Designing a minibinder against a HicB family antitoxin

The target was a type II toxin-antitoxin system HicB family antitoxin.

Target sequence: MNDIVRRYTYRIQWSDEDGEYVATVLEFSGLSWLASNELEALQGLHMVVEETVKDLQEDGERVPTPINDKHYSGKFMLRITPEEHRRLALAAAEQHVSINRYAEMKLAEA

Starting binder sequence: GPIIRYITFIGGKEFTVDFDASTDVVISVRERRLPPDADYASIYPIATARRILSNLERLLRNGRLDEETRRAAEELAEFFRRYLEARQ

Computed backbone of the complex, before any changes:
């Protein structure tokens, strides 16, 4: 197995709609593998991801960075509607905190 | 058998192809409208992309598709043709 492939984030979930287990990988959102048991679903997905990474490497293309390997500064821009912005501003003012502090408090509750 | 599911995005729409991994046959093609901010990577093994394209083209030649499925299959076939050309 290519070392980067083991660093990707995999999920396995039962799908009532499909009547099978579905293995997914965060870094390759368009790929999944469905099978009757969890191990088969994951093994199939691993094979497809490994082939995809190999193809990208051979073509000299960028291989997706594992989401857990990325740098997170803690700063990001959020685009919201004017109505959402107004509600946050009013709520923050009611609690005597900055809009940034109020938003942080709400994100922590999630 | 096990199913490989591929999801791709064309013109703000999500297309899902279910491919039987044991028989190399496309077993379903579905189209779904997504929120405009959806972001998915469309990256496929070349060998699998060739198999999907071949099976989509065969499916289209049968002429036994409803209009919506035919349109989805046609858009997907064109996508995979360009995908494969870009990798030659």
């Amino acid at each position: 197995m290519n070392d980067i492939v083991r660093r990707y984030t995999y999920r396995i979930q039962w799908s009532d709609e499909d009547g099978e287990y579905v293995a997914t990988v965060l870094e390759f959102s368009g790929l999944s593998w469905l099978a009757s048991n969890e191990l088969e679903a994951l093994q199939g997905l691993h094979m497809v991801v490994e082939e995809t990474v190999k193809d990208l490497q051979e073509d000299g293309e960028r291989v997706p960075t594992p989401i857990n390997d990325k740098h997170y500064s803690g700063k990001f821009m959020l685009r919201i509607t004017p109505e959402e912005h107004r509600r946050l501003a009013l709520a923050a003012a009611e609690q005597h905190v900055s809009i940034n502090r109020y938003a942080e408090m709400k994100l922590a509750e999630a | 058998g096990p199913i490989i599911r591929y999801i791709t995005f064309i013109g703000g729409k999500e297309f899902t192809v279910d491919f039987d991994a044991s028989t190399d046959v496309v077993i379903s093609v579905r189209e779904r409208r997504l929120p405009p901010d959806a972001d998915y990577a469309s990256i496929y093994p070349i060998a699998t992309a060739r198999r999907i394209l071949s099976n989509l083209e065969r499916l289209l030649r049968n002429g036994r598709l409803d209009e919506e499925t035919r349109r989805a299959a046609e858009e997907l076939a064109e996508f995979f043709r360009r995908y494969l050309e870009a990798r030659q």

All structures and binding effects here were computed rather than measured, and they may be mistaken.

The first variant, R5T+Y6T, sharply reduced predicted binding. Both positions lie in the binder's first strand. R5 had formed a salt bridge with target D18, hydrogen bonded backbone to backbone with target S32, and rested against S32 and L34, while Y6 lay against target L31. Threonine suits a strand, but it has neither arginine's charge and reach nor tyrosine's broad ring. The variant had no reliable placement on the target, and either edit could have been responsible.

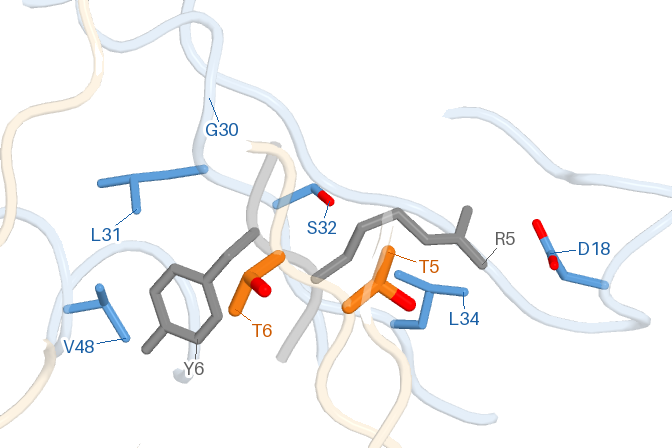
R5T+Y6T laid onto the earlier pose near target D18, L31, S32 and L34, with old side chains gray, new ones orange and target residues blue. These views use one predicted model apiece and draw its polar contacts as dashes; the discussion ignores those that don't recur across predictions.

With P2F+Y44N, predicted affinity fell steeply. P2, in the binder's opening loop, had sat against target W33. Y44, in a later loop, had only grazed target G30, L31, T52 and D55. Phenylalanine might seem a natural partner for tryptophan, but no dependable complex emerged. Its bulk may have been awkward, or the tyrosine may have mattered more than its light contacts suggested.

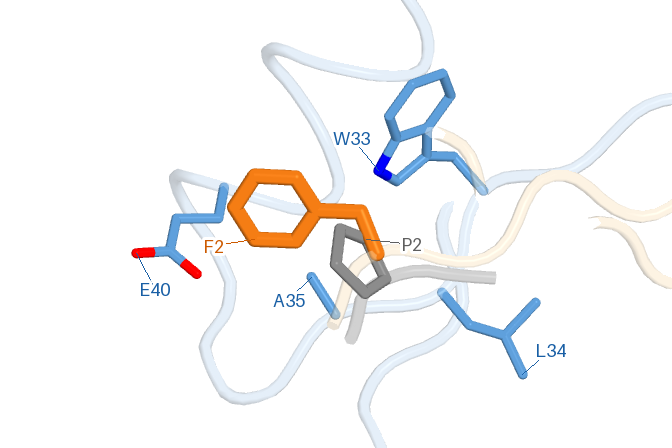
P2F beside target W33, L34, A35 and E40.

I7L+I43R also brought a large predicted loss. Binder I7 had continued the strand pairing through a backbone hydrogen bond with target G30, and the loop residue I43 had nestled against target F28, T52 and L56. The binding mode became uncertain. A plausible cause was putting a charged arginine on that largely nonpolar patch, although the leucine could have contributed.

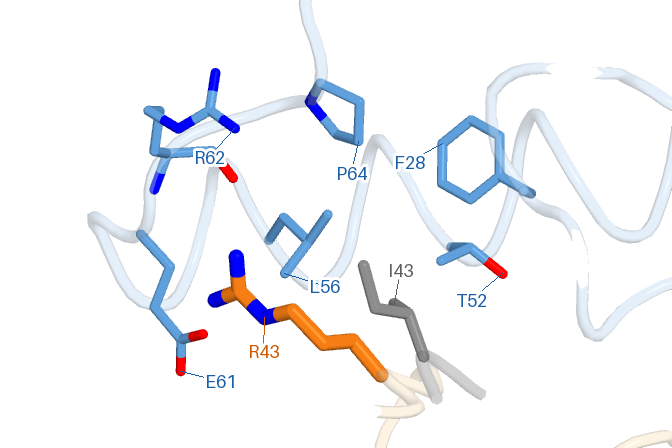
I43R laid onto the earlier pose near target F28, T52, L56 and P64.

A47K+Y83R made the modelled interaction much stronger. A47, in the binder's first helix, had made no lasting contact, whereas the lysine reached target E58 and formed a salt bridge. Position 83, in the second helix, stayed clear of the target before and after. The neighboring contacts also shifted: binder P45 moved from target V48 and E51 to T52, D55 and L56, and the backbone of binder I46 bonded to target D59 instead of D55.

A positive charge suits this acidic target helix, so K47 was the likelier contributor, though it was not tested alone. The predicted gain came even though the binder's own D18 now sat close to the like-charged target D18. This variant became the working design.

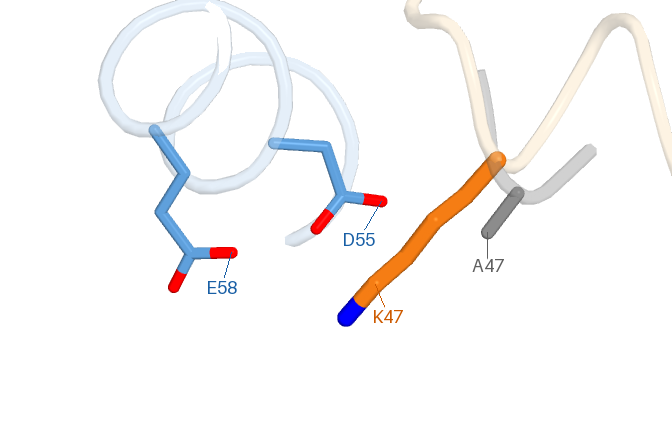
A47K near target D55 and E58, with the old binder laid onto the new pose.

Against that design, I4V+L76A lowered predicted affinity a great deal. I4, in the first strand, had touched target L31 and W33, and the shorter valine kept only W33. Position 76, in the second helix, had no steady target contact as either residue. Binder A41 gained a backbone hydrogen bond to target S29, and the two D18 residues moved apart. These modest changes do not explain so large a loss. Removing the leucine may have weakened the binder's own packing.

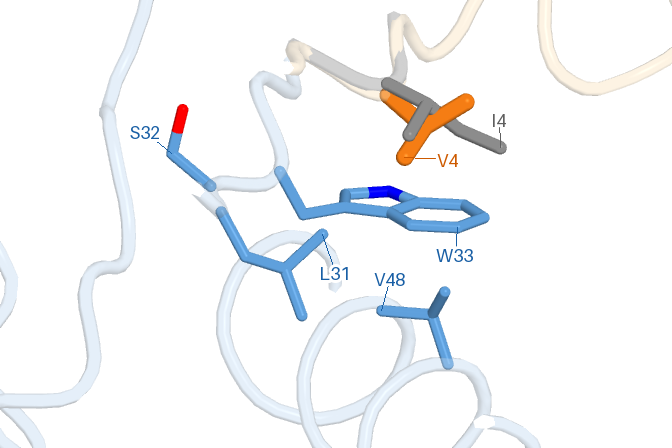
I4V beside target L31, S32, W33 and V48.

For R5Y+I7Q, predicted binding was greatly reduced. Tyrosine is large, but it cannot replace the salt bridge between binder R5 and target D18. Glutamine put a flexible polar group where I7 had lain against target G30. Either edit might have disturbed the strand pairing, and the model found no convincing arrangement of the two proteins.

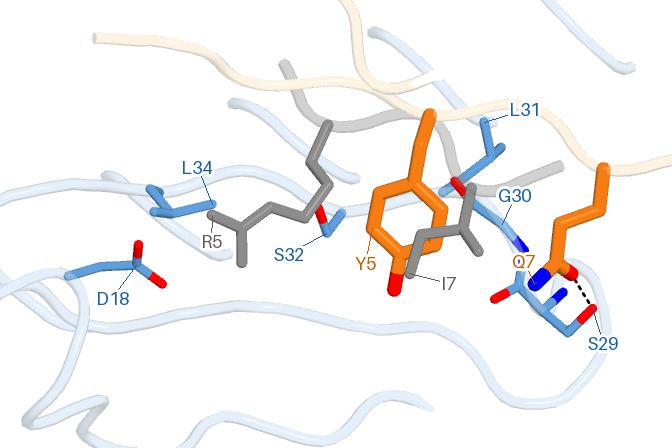
R5Y+I7Q near target D18, G30, S32 and L34.

The modelled interaction became much weaker with R5K+I43G, which likewise had no trustworthy pose. Lysine kept the positive charge facing target D18, but it lacks arginine's flat head with its several hydrogen bond donors. Glycine removed the side chain that had covered target L56 and probably loosened the binder's loop. With both changes present, this did not show whether lysine alone could stand in for arginine.

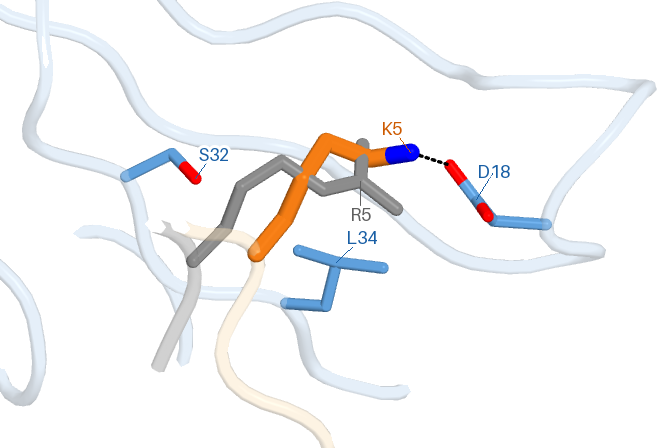
R5K near target D18, S32 and L34.

P45N+I46L reduced predicted binding. In the loop before the binder's first helix, N45 kept proline's contacts with target T52, D55 and L56 and added a hydrogen bond to D55. But where I46 had pressed against target D59 and bonded to it through the backbone, L46 scarcely reached it. Binder K47 also lost its salt bridge to E58 and leaned on D55 instead, while binder A41 gained a backbone bond to S29. The new hydrogen bonds apparently did not make up for the disruption at the start of the helix.

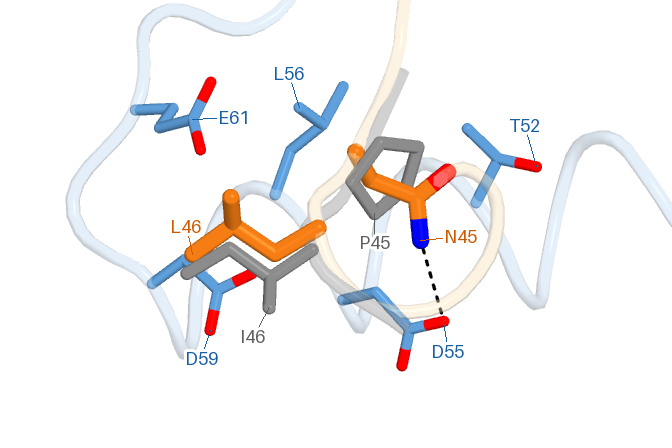
P45N+I46L beside target T52, D55, L56 and D59.

A large fall in predicted affinity followed R5S+P45I. Serine is too short and uncharged to reproduce R5's link to target D18. Isoleucine kept position 45 nonpolar opposite target T52, D55 and L56, but gave up the ring with which proline restrains the backbone. No clear complex was predicted, so the effects at the two sites could not be separated.

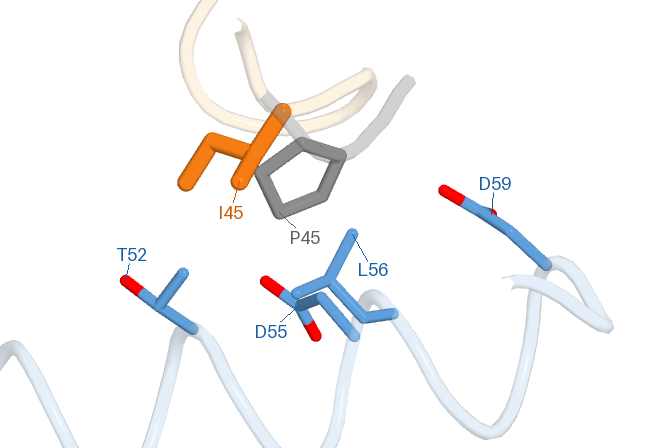
P45I laid onto the earlier pose near target T52, D55, L56 and D59.

R5G+Y6D weakened the modelled interaction severely, leaving the binder without a credible position. Glycine removed the side chain that had met target D18, S32 and L34. Aspartate replaced the ring on target L31 with a negative charge, close to an already acidic surface. Both residues also tend to destabilize strands, which may have compounded the damage.

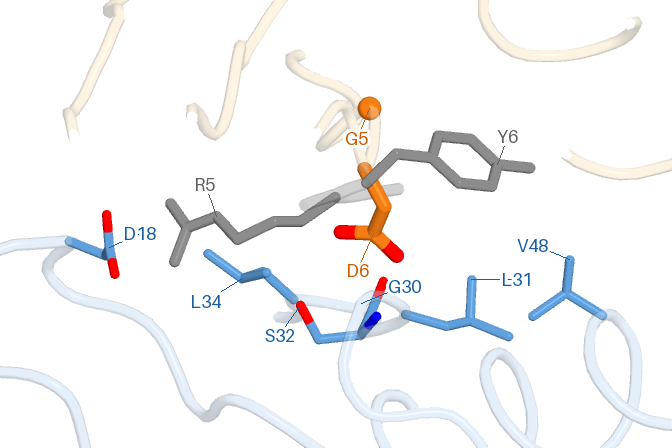
R5G+Y6D laid onto the earlier pose near target D18, L31, S32 and L34.

With I4M+R30K, predicted binding was essentially unchanged. Methionine kept I4's contacts with target L31 and W33 and extended to V48, as a long, flexible nonpolar chain can. In the binder's third strand, R30 had brushed target D18, and K30 brushed E17 instead. Binder Y44 also gained a hydrogen bond to the backbone of target G30. The extra contacts brought no evident benefit, and the edits were not kept.

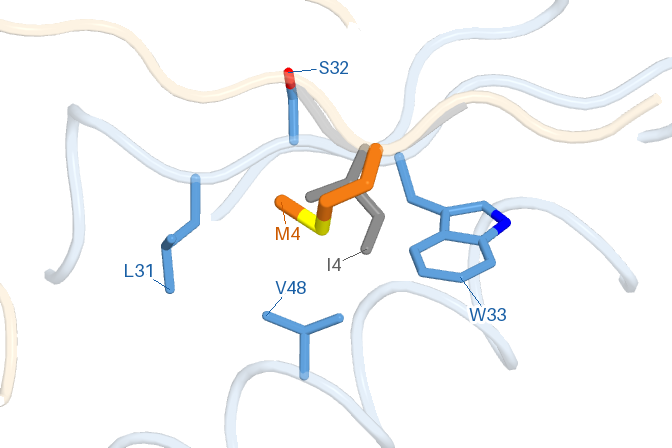
I4M among target L31, S32, W33 and V48.

I7T+R71S left predicted affinity about level. T7 preserved both the backbone hydrogen bond and the packing that I7 had made with target G30. Threonine branches close to the backbone, as isoleucine does, so shape may count for more here than nonpolar character. Position 71, in the second helix, had no lasting target contact either way, and the bond from binder Y44 to G30 appeared again. The working design stayed as it was.

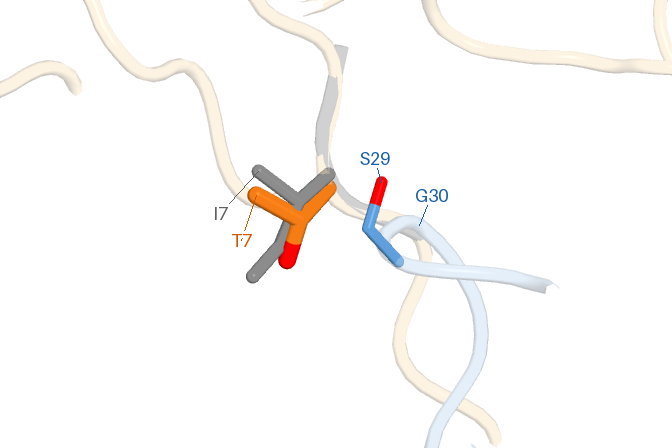
I7T next to target S29 and G30.

P2S+I4V produced neither a predicted gain nor a loss. Serine stayed against target W33, as proline had, and added hydrogen bonds to W33 and E40. V4 again held W33 while losing L31, and binder K47 added a contact with target D55. Valine was therefore tolerable in this setting. That casts suspicion on L76A in the earlier pairing, although S2 might have offset a cost of valine here. Neither edit was carried forward.

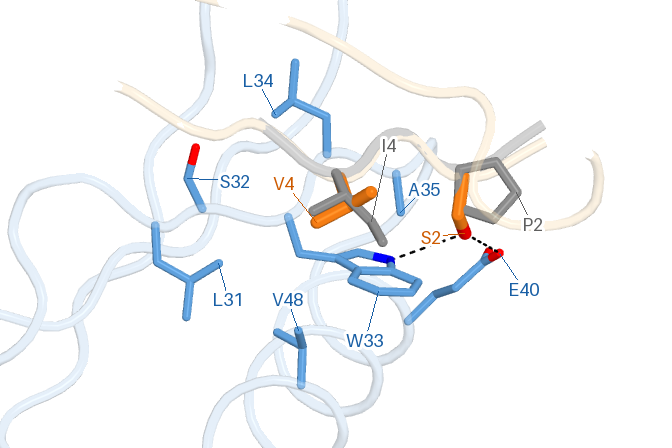
P2S+I4V near target L31, W33, E40 and V48.

The modelled interaction held steady with A21V+R87P. At binder loop position 21, valine rested on target W33 just as alanine had, so there was room for a slightly larger nonpolar group. Near the end of the second helix, proline lost R87's packing and salt bridge with target E61. That bridge appeared dispensable, unless the valine masked its loss. The working design was retained.

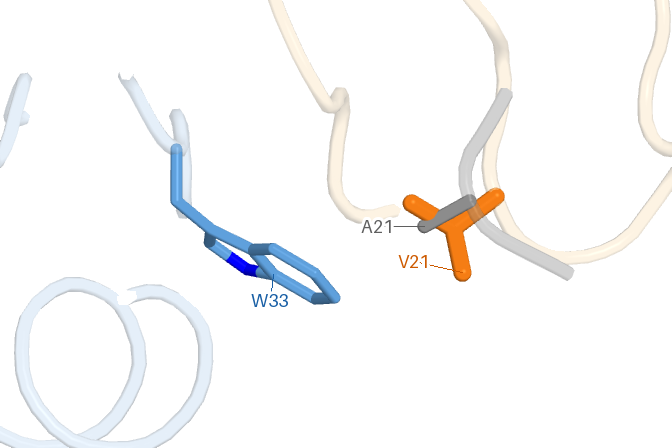
A21V against target W33.

R5S+F9L cut predicted binding drastically, and no reliable pose remained. Serine again removed the charge that had paired with target D18. F9, farther along the first strand, had made only glancing contact with target S29, and leucine kept that position nonpolar. The loss of R5 was the more obvious suspect, though a change in the binder's own packing could not be excluded.

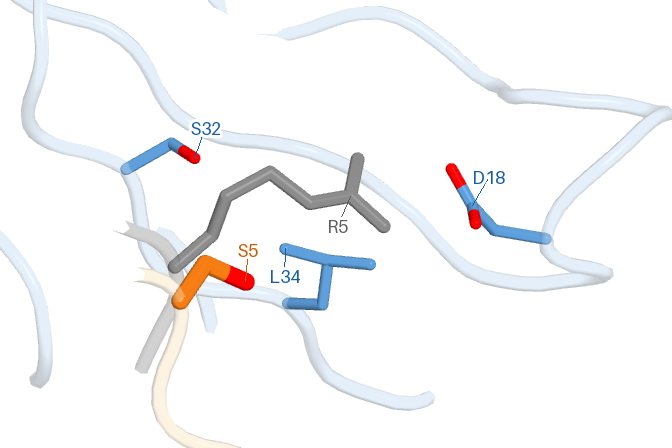
R5S laid onto the earlier pose near target D18, S32 and L34.

R5N+Y6W gave a large predicted loss as well. Asparagine can form hydrogen bonds, but it is short and neutral, a poor substitute for arginine opposite target D18. Tryptophan kept an aromatic ring at the position facing target L31 while adding bulk. The complex was too uncertain to show whether that larger ring could fit.

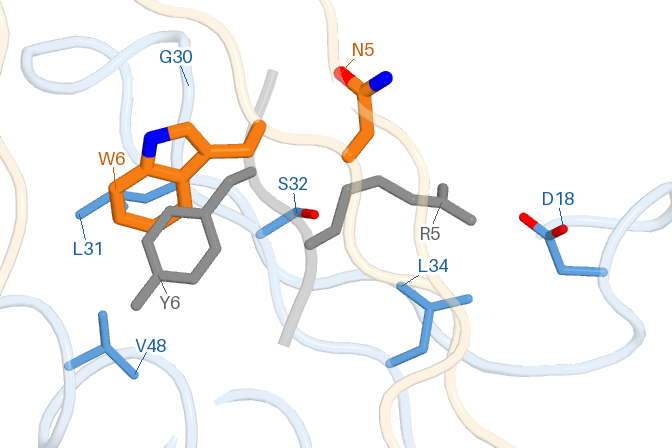
R5N+Y6W near target D18, L31, S32 and L34.

For P2R+I46R, predicted affinity barely moved. R2 kept proline's contact with target W33 and added a salt bridge to E40. R46 retained isoleucine's packing and backbone hydrogen bond with target D59, so that bond did not require isoleucine. Elsewhere, binder Y44 bonded to G30 and K47 touched D55, while binder R87 lost its bridge to E61. Added positive charge thus did not automatically help against this acidic target, and the edits were set aside.

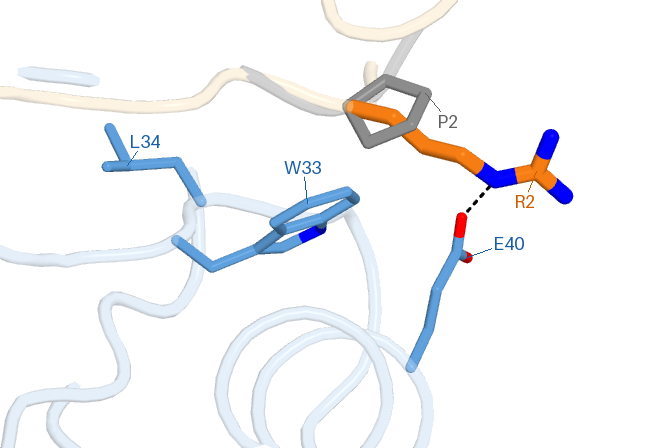
P2R beside target W33, L34 and E40.

F9P+A41E improved predicted binding. Proline lost the faint contact that F9 had made with target S29, and at binder loop position 41, glutamate only skimmed S29, as alanine had. The binder's D18 no longer sat close to target D18, which may have eased repulsion, although the same separation had accompanied a loss with I4V+L76A. The contacts do not really account for the gain, and neither edit was tested alone. This variant became the working design.

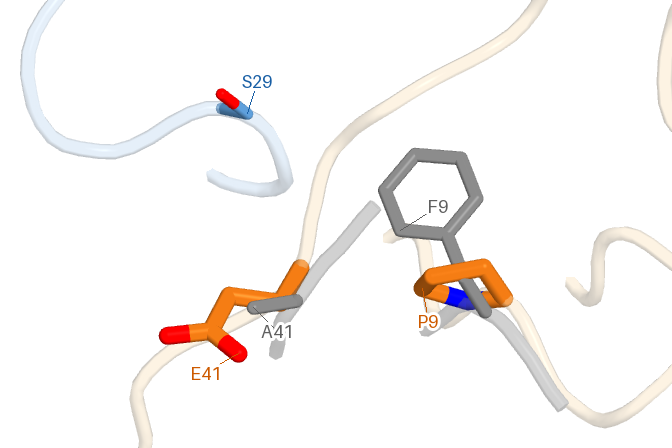
F9P+A41E near target S29.

That design was the best overall. It carried F9P, A41E, A47K and Y83R, with a confidently modelled interface and much better predicted binding than the starting binder.

Final binder sequence: GPIIRYITPIGGKEFTVDFDASTDVVISVRERRLPPDADYESIYPIKTARRILSNLERLLRNGRLDEETRRAAEELAEFFRRRLEARQ

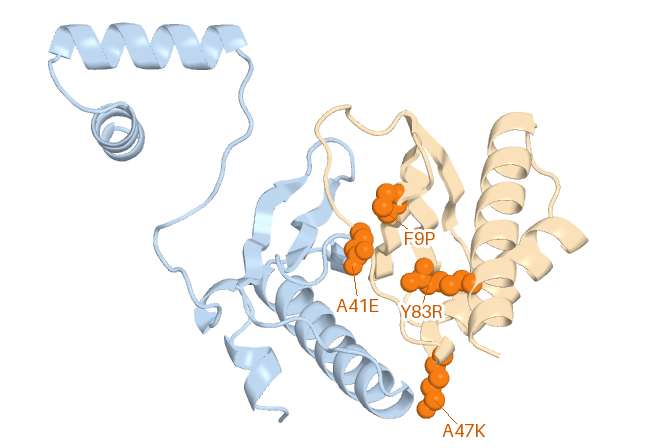
The final complex, with the target pale blue, the binder pale orange and side chains that differ from the start shown as orange spheres.

For this target, the predictions favor a binder strand whose positions 3, 5 and 7 pair through the backbone with target L34, S32 and G30. They favor arginine at 5 to meet target D18, tyrosine at 6 over L31, a nonpolar residue at 4 against W33, and isoleucine or threonine at 7. Around W33, binder position 21 accepted small nonpolar side chains, and position 2 accepted proline, serine or arginine.

Along the target's acidic helix, the predictions favor nonpolar I43 against L56, proline at 45 against T52, D55 and L56, a residue at 46 that preserves the backbone bond to D59, and lysine at 47 to reach E58. The bridge from binder R87 to E61 looked optional.

The changes to avoid are replacing R5, Y6, I43 or P45, and possibly shrinking L76. Every variant that did so lost predicted affinity, though always with a second edit present. Extra contacts alone were no guarantee of a predicted gain, and both advances left these residues intact.